The binder covers a patch of the transcriptional regulator SlyA, from Mycobacteriales, where helices, loops and a short stretch of strand meet. Nonpolar side chains there are bordered by charged ones, including several arginines.

The target sequence is: MTDVLPPDGAATPSTSHIIRIARMIGAVIEHALAPEDLTLDDWLTLEALGSSPGLTMAELRAQTLTAAPTLTRVVDRLVARALVFREVDADDRRKVRVNLSKRGAALHTRLLTTIRPAEQAWFDEHGVSAWMIPN

The starting design, an 89-residue minibinder, is: MIRRRRRREALELLDRFDRLVDREGDDDVSSRAIGRFWRRFFYLATGRDIDDFLDFKEANPELRDYYRIFLRNGDAKELIRFLRRFVRR

Backbone model:
Amino acid sequence: MTDVLPPDGAATPSTSHIIRIARMIGAVIEHALAPEDLTLDDWLTLEALGSSPGLTMAELRAQTLTAAPTLTRVVDRLVARALVFREVDADDRRKVRVNLSKRGAALHTRLLTTIRPAEQAWFDEHGVSAWMIPN
Amino acid sequence: MIRRRRRREALELLDRFDRLVDREGDDDVSSRAIGRFWRRFFYLATGRDIDDFLDFKEANPELRDYYRIFLRNGDAKELIRFLRRFVRR
Repeated sequence: MTDVLPPDGAATPSTSHIIRIARMIGAVIEHALAPEDLTLDDWLTLEALGSSPGLTMAELRAQTLTAAPTLTRVVDRLVARALVFREVDADDRRKVRVNLSKRGAALHTRLLTTIRPAEQAWFDEHGVSAWMIPN
Repeated sequence: MIRRRRRREALELLDRFDRLVDREGDDDVSSRAIGRFWRRFFYLATGRDIDDFLDFKEANPELRDYYRIFLRNGDAKELIRFLRRFVRR
């Protein structure tokens, strides 16, 4: 019953339960990414850039929650793969922004056609408890 | 400037990539194939592995600019033309 408040604290998801859910859906996404030889960190970066063009490294780190050294390696790898590029901000030459390349935008769009249904199928299978977790 | 010995290898690499683009279509060449091409070309042109490159703008500025133009517009044939001119100088 989705309209009923959860019972006492035994029904409230713990931090470990939330982390387990994230790992489970993360594995589903990683399976979809394997043909492209992309990691989950790669995908989170592409997804953030697909939603918000022209992010600084600080903004991208905040959206992906990826440690700065790891994010730098991810972005470098994606640049080498022709999926993203860096450019100097037009108004502040000290700021560097990251954008999807033309191929990166196309790949992001194509991957969504695989990932979105896999995510939905996972939520449908695991029901209300997974759905109740805030976005 | 690219060294004479590596110039021949770079031109051969460009010819192979050009044929790949012709066979598959500019928009359909995979990011993996482009990445393999660019890593090898960058090494032939600069002597450096692209993984040692933290900031693309500090490498060869001409090559960085050509690659960035390609990343924006997706025109692999234009990139190949720029790189051939670069190699032949």

All structures and binding effects here are computed, and would need checking by experiment. Each mutant adds its swaps to the baseline, the best binder so far.

What does p.Asp26Asn/p.Leu71Phe do to affinity? It sharply reduces predicted affinity. In a binder loop, Asn26 keeps a backbone hydrogen bond to target Arg103 but loses the aspartate's salt bridge. In helix 3, binder Leu71 rests against target Ala82, Phe85 and Ser101 and shares a backbone hydrogen bond with Lys102. Phenylalanine keeps these contacts and adds target Val84, while binder Ile34 leaves Ala82. Either swap could be responsible.

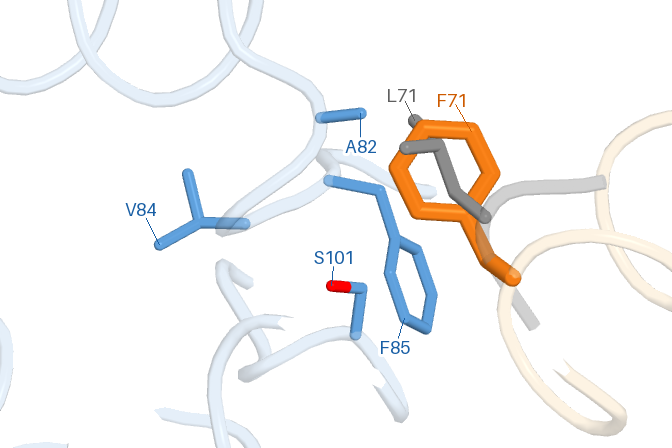
The p.Leu71Phe swap, old side chain gray and new orange, with target Ala82, Val84, Phe85 and Ser101 in blue. Only one of the repeated predictions is pictured each time, with dashes for its possible hydrogen bonds; some don't hold up in repeat predictions, and the text doesn't count them.

Does p.Asp26Asn/p.Phe82Leu gain or lose affinity? Neither: predicted affinity is about the same, and the baseline stays. The salt bridge to target Arg103 disappears again, while binder position 82, in helix 4, has no lasting contact either way. The bridge seems dispensable, which casts suspicion on Phe71 in the previous mutant.

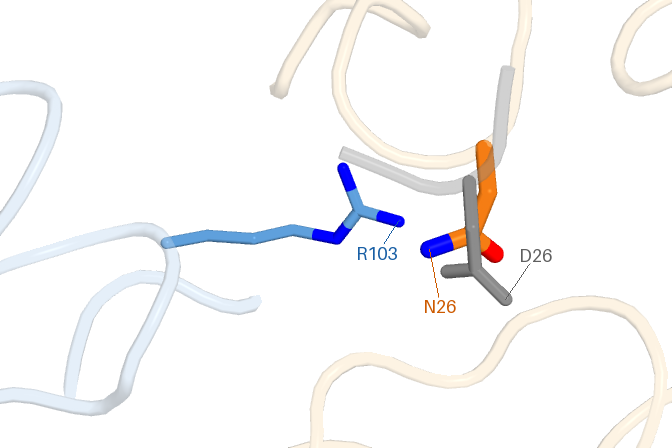
The p.Asp26Asn swap beside target Arg103.

Should we expect p.Leu71Phe/p.Ala76Leu to boost binding? No, expect a decline. Binder Leu76, in helix 4, lies against target Arg103, which alanine only grazes, but binder Phe70 loses that arginine. Of the target partners of Leu71, phenylalanine retains only Phe85, suggesting that the ring fits this site poorly.

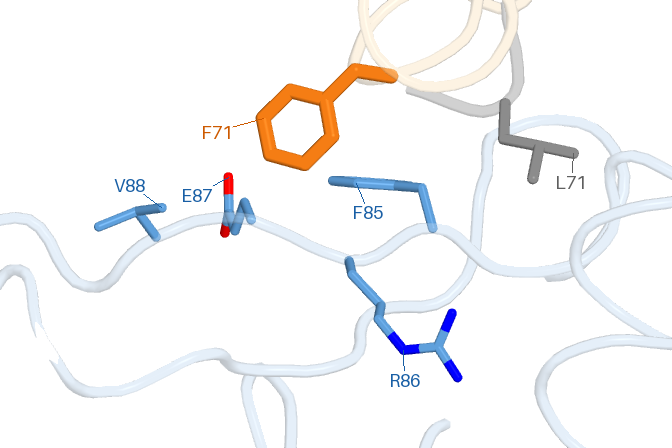
The p.Leu71Phe swap near target Phe85, Arg86 and Glu87, with the old binder laid onto the new pose.

Would skipping p.Glu12Arg/p.Leu71Phe mean missing a better binder? No, predicted binding falls steeply. The mutant has no reliable placement, so its contacts cannot be read. Binder Glu12, in helix 1, has no steady partner on the target, making the ring at 71 the likelier cause, although the charge reversal may contribute.

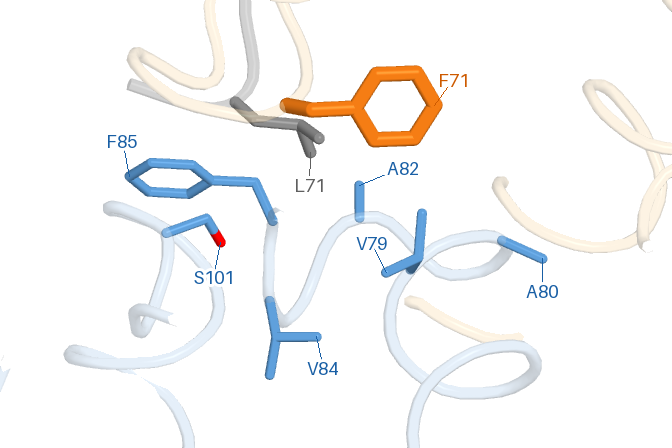
The p.Leu71Phe swap among target Val79, Ala82, Phe85 and Ser101.

How does p.Ile50Phe/p.Phe53Gln affect affinity? It greatly raises predicted affinity, and this mutant becomes the baseline. Both swaps lie in a binder loop. Position 50 gives up a faint contact with target Ala80, while Gln53 reaches target Arg86, where phenylalanine had no lasting contact. Binder Asp52 now meets target Val79, and binder Val29 gains a backbone hydrogen bond to target Arg103, though binder Tyr67 loses its bond to Val79. A polar amide plausibly suits the arginine's surroundings, but neither swap can be credited alone.

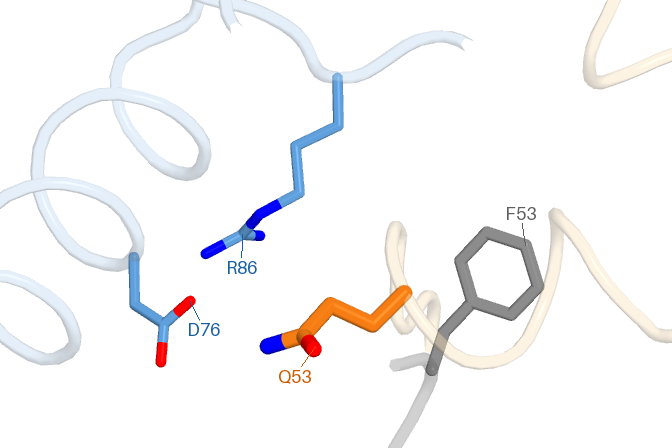
The p.Phe53Gln swap near target Asp76 and Arg86, with the old binder laid onto the new pose.

Is affinity gained or lost with p.Leu54Glu/p.Leu71Phe? Much is predicted to be lost. No trustworthy complex emerges, so contacts cannot explain why. Binder Leu54, in a loop, has no regular target contact to lose, and Phe71 again accompanies a decline.

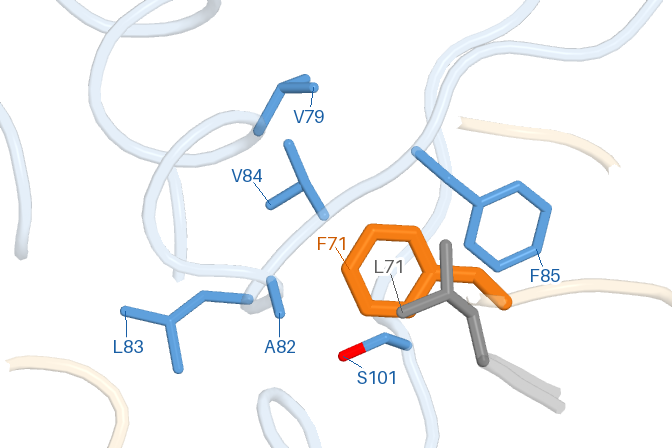
The p.Leu71Phe swap with target Ala82, Leu83, Phe85 and Ser101.

Is p.Ser31Glu/p.Gln53Asp likely to strengthen binding? No, a decline is predicted. In helix 2, binder Glu31 trades serine's hydrogen bond to the backbone of target Arg81 for a salt bridge with that residue, and binder Asp53 adds one with target Arg86. However, Glu31 also approaches target Glu36, and repulsion between the two acids may outweigh the new bridges.

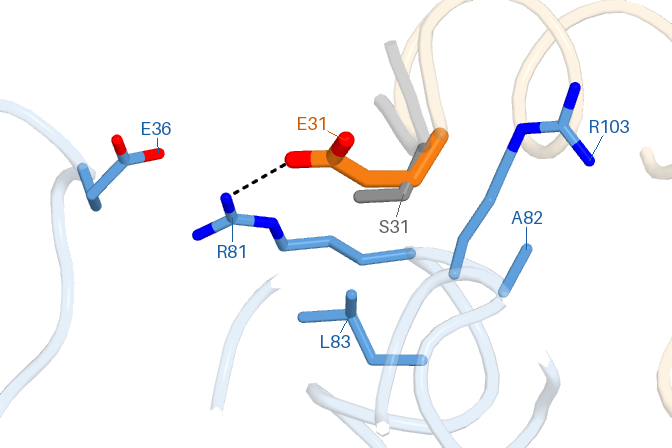
The p.Ser31Glu swap with target Glu36, Arg81 and Leu83.

Would dropping p.Ile34Lys/p.Tyr67Arg cost us a better binder? No, its computed binding is far weaker, with no dependable pose. In the baseline, Ile34 of helix 2 lies against target Ala82 and Arg103, and Tyr67 of helix 3 brushes Ala82. Positive charges probably suit neither that nonpolar spot nor the nearby arginine.

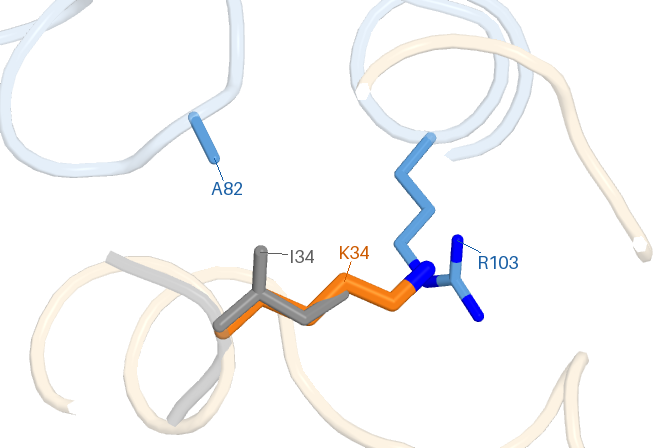
The p.Ile34Lys swap near target Ala82 and Arg103, with the mutant laid onto the baseline pose.

What happens to affinity with p.Ile34Val/p.Leu71Lys? It drops heavily in the prediction, and the binder's position becomes uncertain. Valine shortens the side chain facing target Ala82 and Arg103, while lysine puts a charge where leucine meets target Ala82 and Phe85. Burying that charge could be costly, though the two effects cannot be separated.

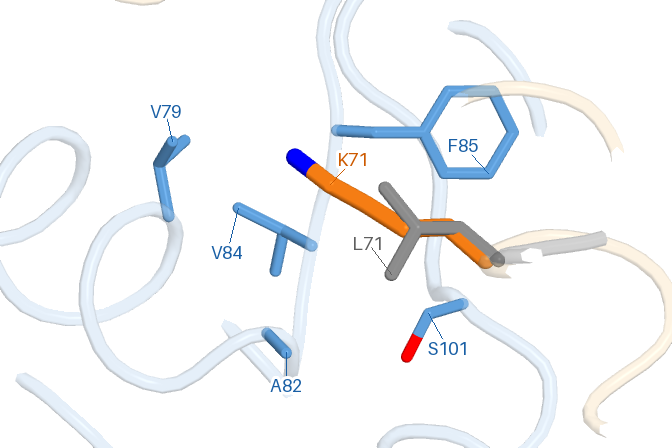
The p.Leu71Lys swap with target Ala82, Phe85 and Ser101.

Does p.Leu71Tyr/p.Gly74Glu gain affinity or lose it? It loses a great deal of predicted affinity. Binder Tyr71 keeps leucine's partners, and Glu74, replacing a loop glycine with only marginal contact, adds a salt bridge and hydrogen bond to target Arg103. Yet binder Asp26 loses its bridge to that arginine, and binder Asp52 loses target Val79 and the backbone of Arg86. The added bulk may unsettle the wider interface.

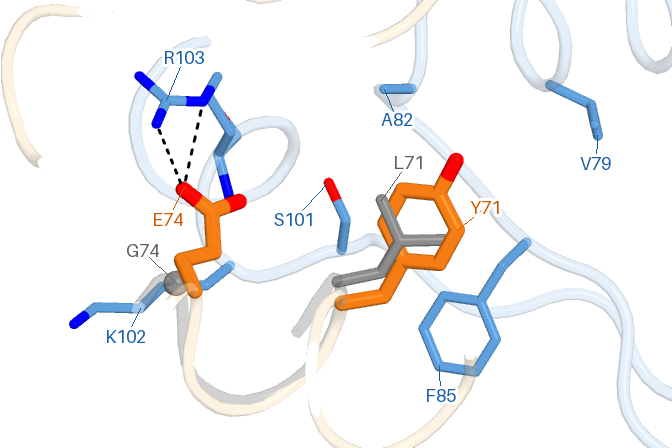
The p.Leu71Tyr/p.Gly74Glu swaps with target Ala82, Phe85, Lys102 and Arg103.

Should p.Asp27Pro/p.Ile34Arg improve binding? No, expect a steep decline, with no convincing docked arrangement. Proline may constrain a binder loop that skims target Lys102 and Arg103. Arginine at 34, like lysine earlier, replaces a nonpolar contact with a positive charge that Arg103 could repel.

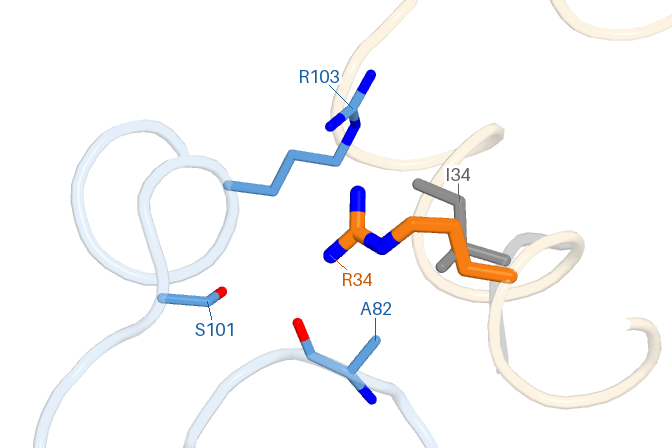
The p.Ile34Arg swap near target Ala82, Ser101 and Arg103, with the mutant laid onto the baseline pose.

If we set aside p.Gln53Asp/p.Leu71Trp, do we miss a better binder? No, modelled binding is much weaker. Binder Trp71 keeps target Ala82 and Phe85 and bonds to the backbone of Val79, but loses Ser101 and the hydrogen bond with Lys102. The binder shifts, and its position 53 parts from target Arg86. The indole may be too large to sit as leucine does.

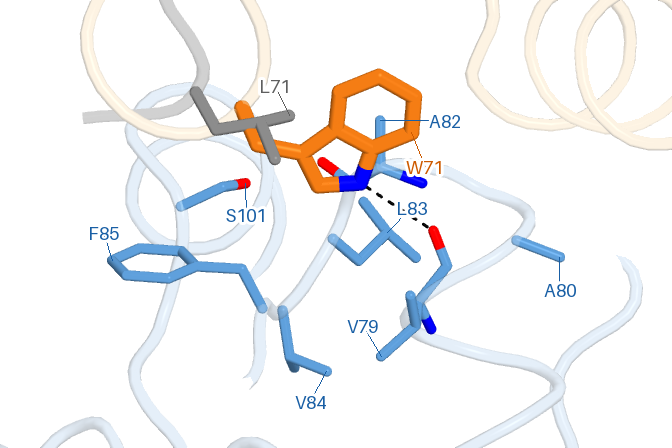
The p.Leu71Trp swap with target Val79, Ala82, Phe85 and Ser101.

What does p.Val29Asp/p.Phe56Trp do to affinity? It lowers predicted affinity greatly and leaves the pose unresolved. Both are binder loop positions: Val29 bonds to target Arg103 through its backbone, and Phe56 has no persistent contact in this baseline. These contacts do not explain the loss, though altered loop shape might.

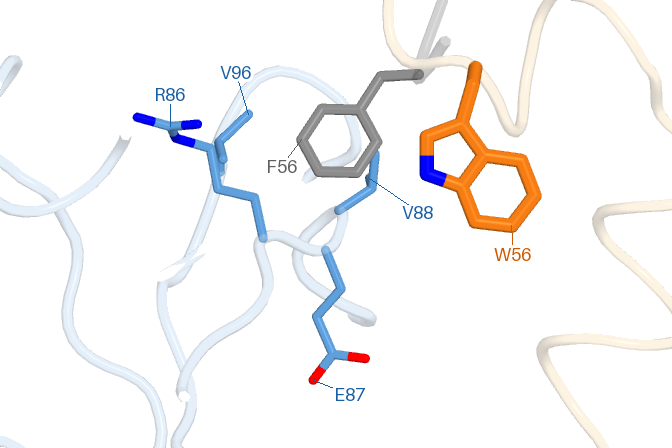
The p.Phe56Trp swap near target Arg86, Val88 and Val96, with the mutant laid onto the baseline pose.

Does affinity rise or fall with p.Arg32Asp/p.Asp52Ser? Neither: computed affinity holds about level, and the baseline stays. Binder position 32, in helix 2, exchanges a salt bridge with target Asp37 for one with Arg81, formerly a like-charged neighbour. Binder Ser52 gives up the bridge to target Arg86 but hydrogen-bonds to it and to Asp76. Binder Asp26 also loses its bridge. Gains and losses may roughly cancel.

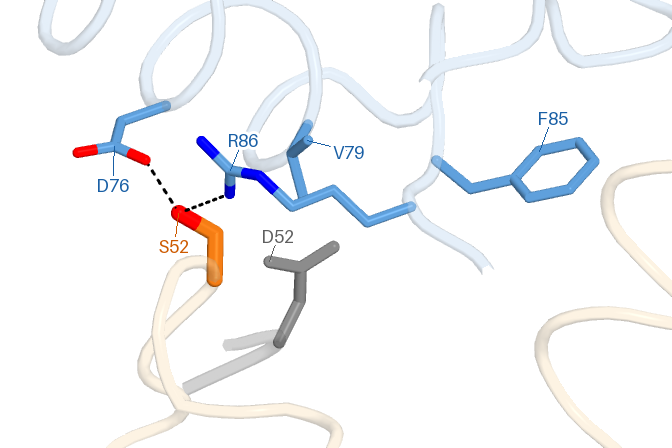
The p.Asp52Ser swap with target Asp76, Val79 and Arg86.

Can we expect a boost from p.Trp38Leu/p.Asn73Thr? Yes, stronger binding is predicted, and this mutant becomes the baseline. In helix 2, binder Leu38 just reaches target Ala82, whereas tryptophan had no sustained contact. In helix 3, binder Thr73 loses asparagine's backbone hydrogen bond to target Lys102. Binder Ser31 moves its hydrogen bond from the backbone of target Arg81 to the side chain. These contacts do not clearly account for the gain.

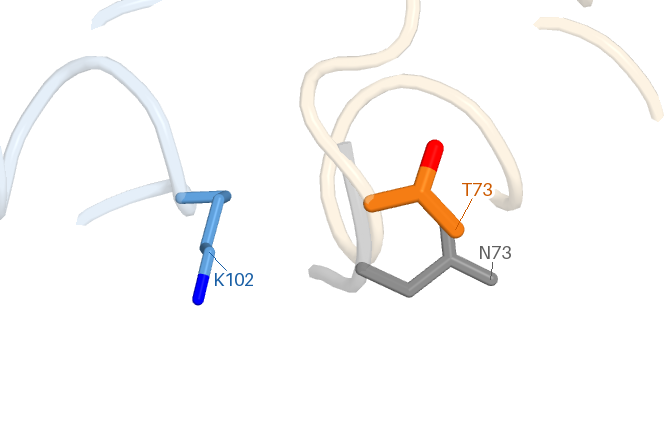
The p.Asn73Thr swap beside target Lys102.

Would leaving out p.Ser31Asp/p.Thr73Glu mean overlooking a better binder? No, predicted binding declines. Binder Glu73 restores the backbone bond to target Lys102, and binder Asp31 forms a salt bridge with target Arg81. Like glutamate before it, though, Asp31 sits near target Glu36, so repulsion is again a plausible cause.

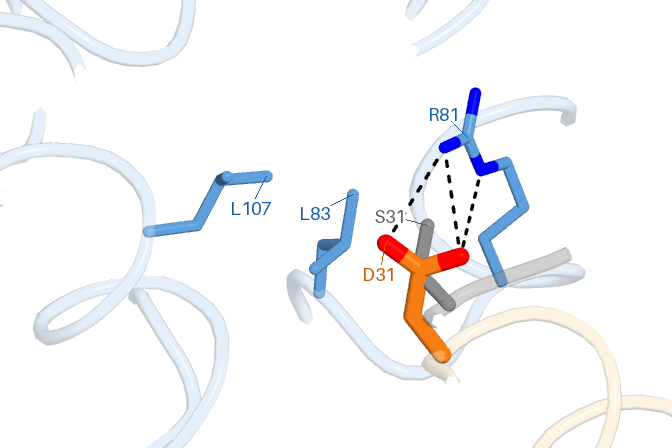
The p.Ser31Asp swap with target Arg81, Leu83 and Leu107.

How does p.Asp26Leu/p.Ala76Gly change affinity? It cuts predicted affinity severely. Binder Leu26 keeps the backbone bond to target Arg103 without the salt bridge, Gly76 loses alanine's light touch, and binder Phe70 and Gly74 also release that arginine. Since losing the bridge is tolerated in other mutants, a greasy loop residue or a glycine loosening helix 4 seems the likelier explanation.

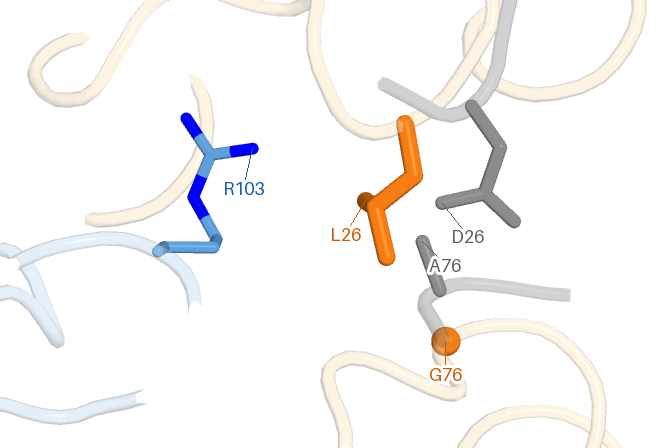
The p.Asp26Leu/p.Ala76Gly swaps around target Arg103.

The best design overall carries p.Trp38Leu/p.Ile50Phe/p.Phe53Gln/p.Asn73Thr. Its interface is confidently modelled, and it is predicted to bind far better than the start.

Its sequence is: MIRRRRRREALELLDRFDRLVDREGDDDVSSRAIGRFLRRFFYLATGRDFDDQLDFKEANPELRDYYRIFLRTGDAKELIRFLRRFVRR

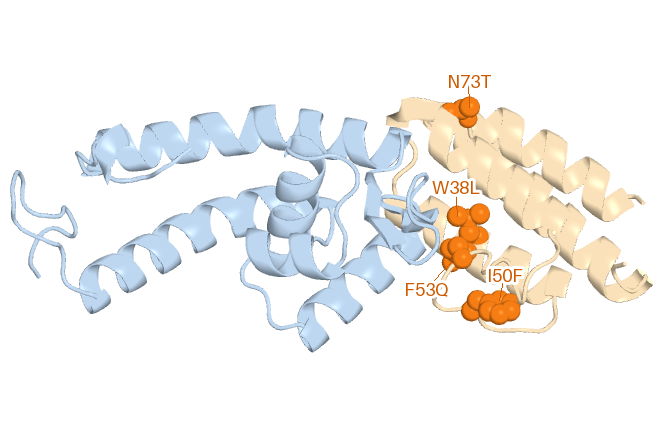
The final complex, target pale blue and binder pale orange, with side chains that differ from the start as orange spheres.

The predictions favor a binder that keeps Leu71 against target Ala82, Phe85 and Ser101, with its backbone bonded to Lys102. They favor surrounding target Arg103 with the binder's nonpolar Ile34 and Phe70 and with backbone hydrogen bonds from Asp26 and Gly74. At the edges, the binder's small, neutral Ser31 suits target Arg81, while its Asp52 and Arg68 engage target Arg86; positions 32 and 52 appear to accept other polar residues. The gains come in pairs, Phe50 with Gln53 and Leu38 with Thr73, all outside the main contacts of the final interface.

The predictions argue against aromatics or lysine at binder position 71, positive charge at 34 and acids at 31, although each is tested only alongside another swap. On this surface, they favor preserving the central nonpolar fit over adding salt bridges.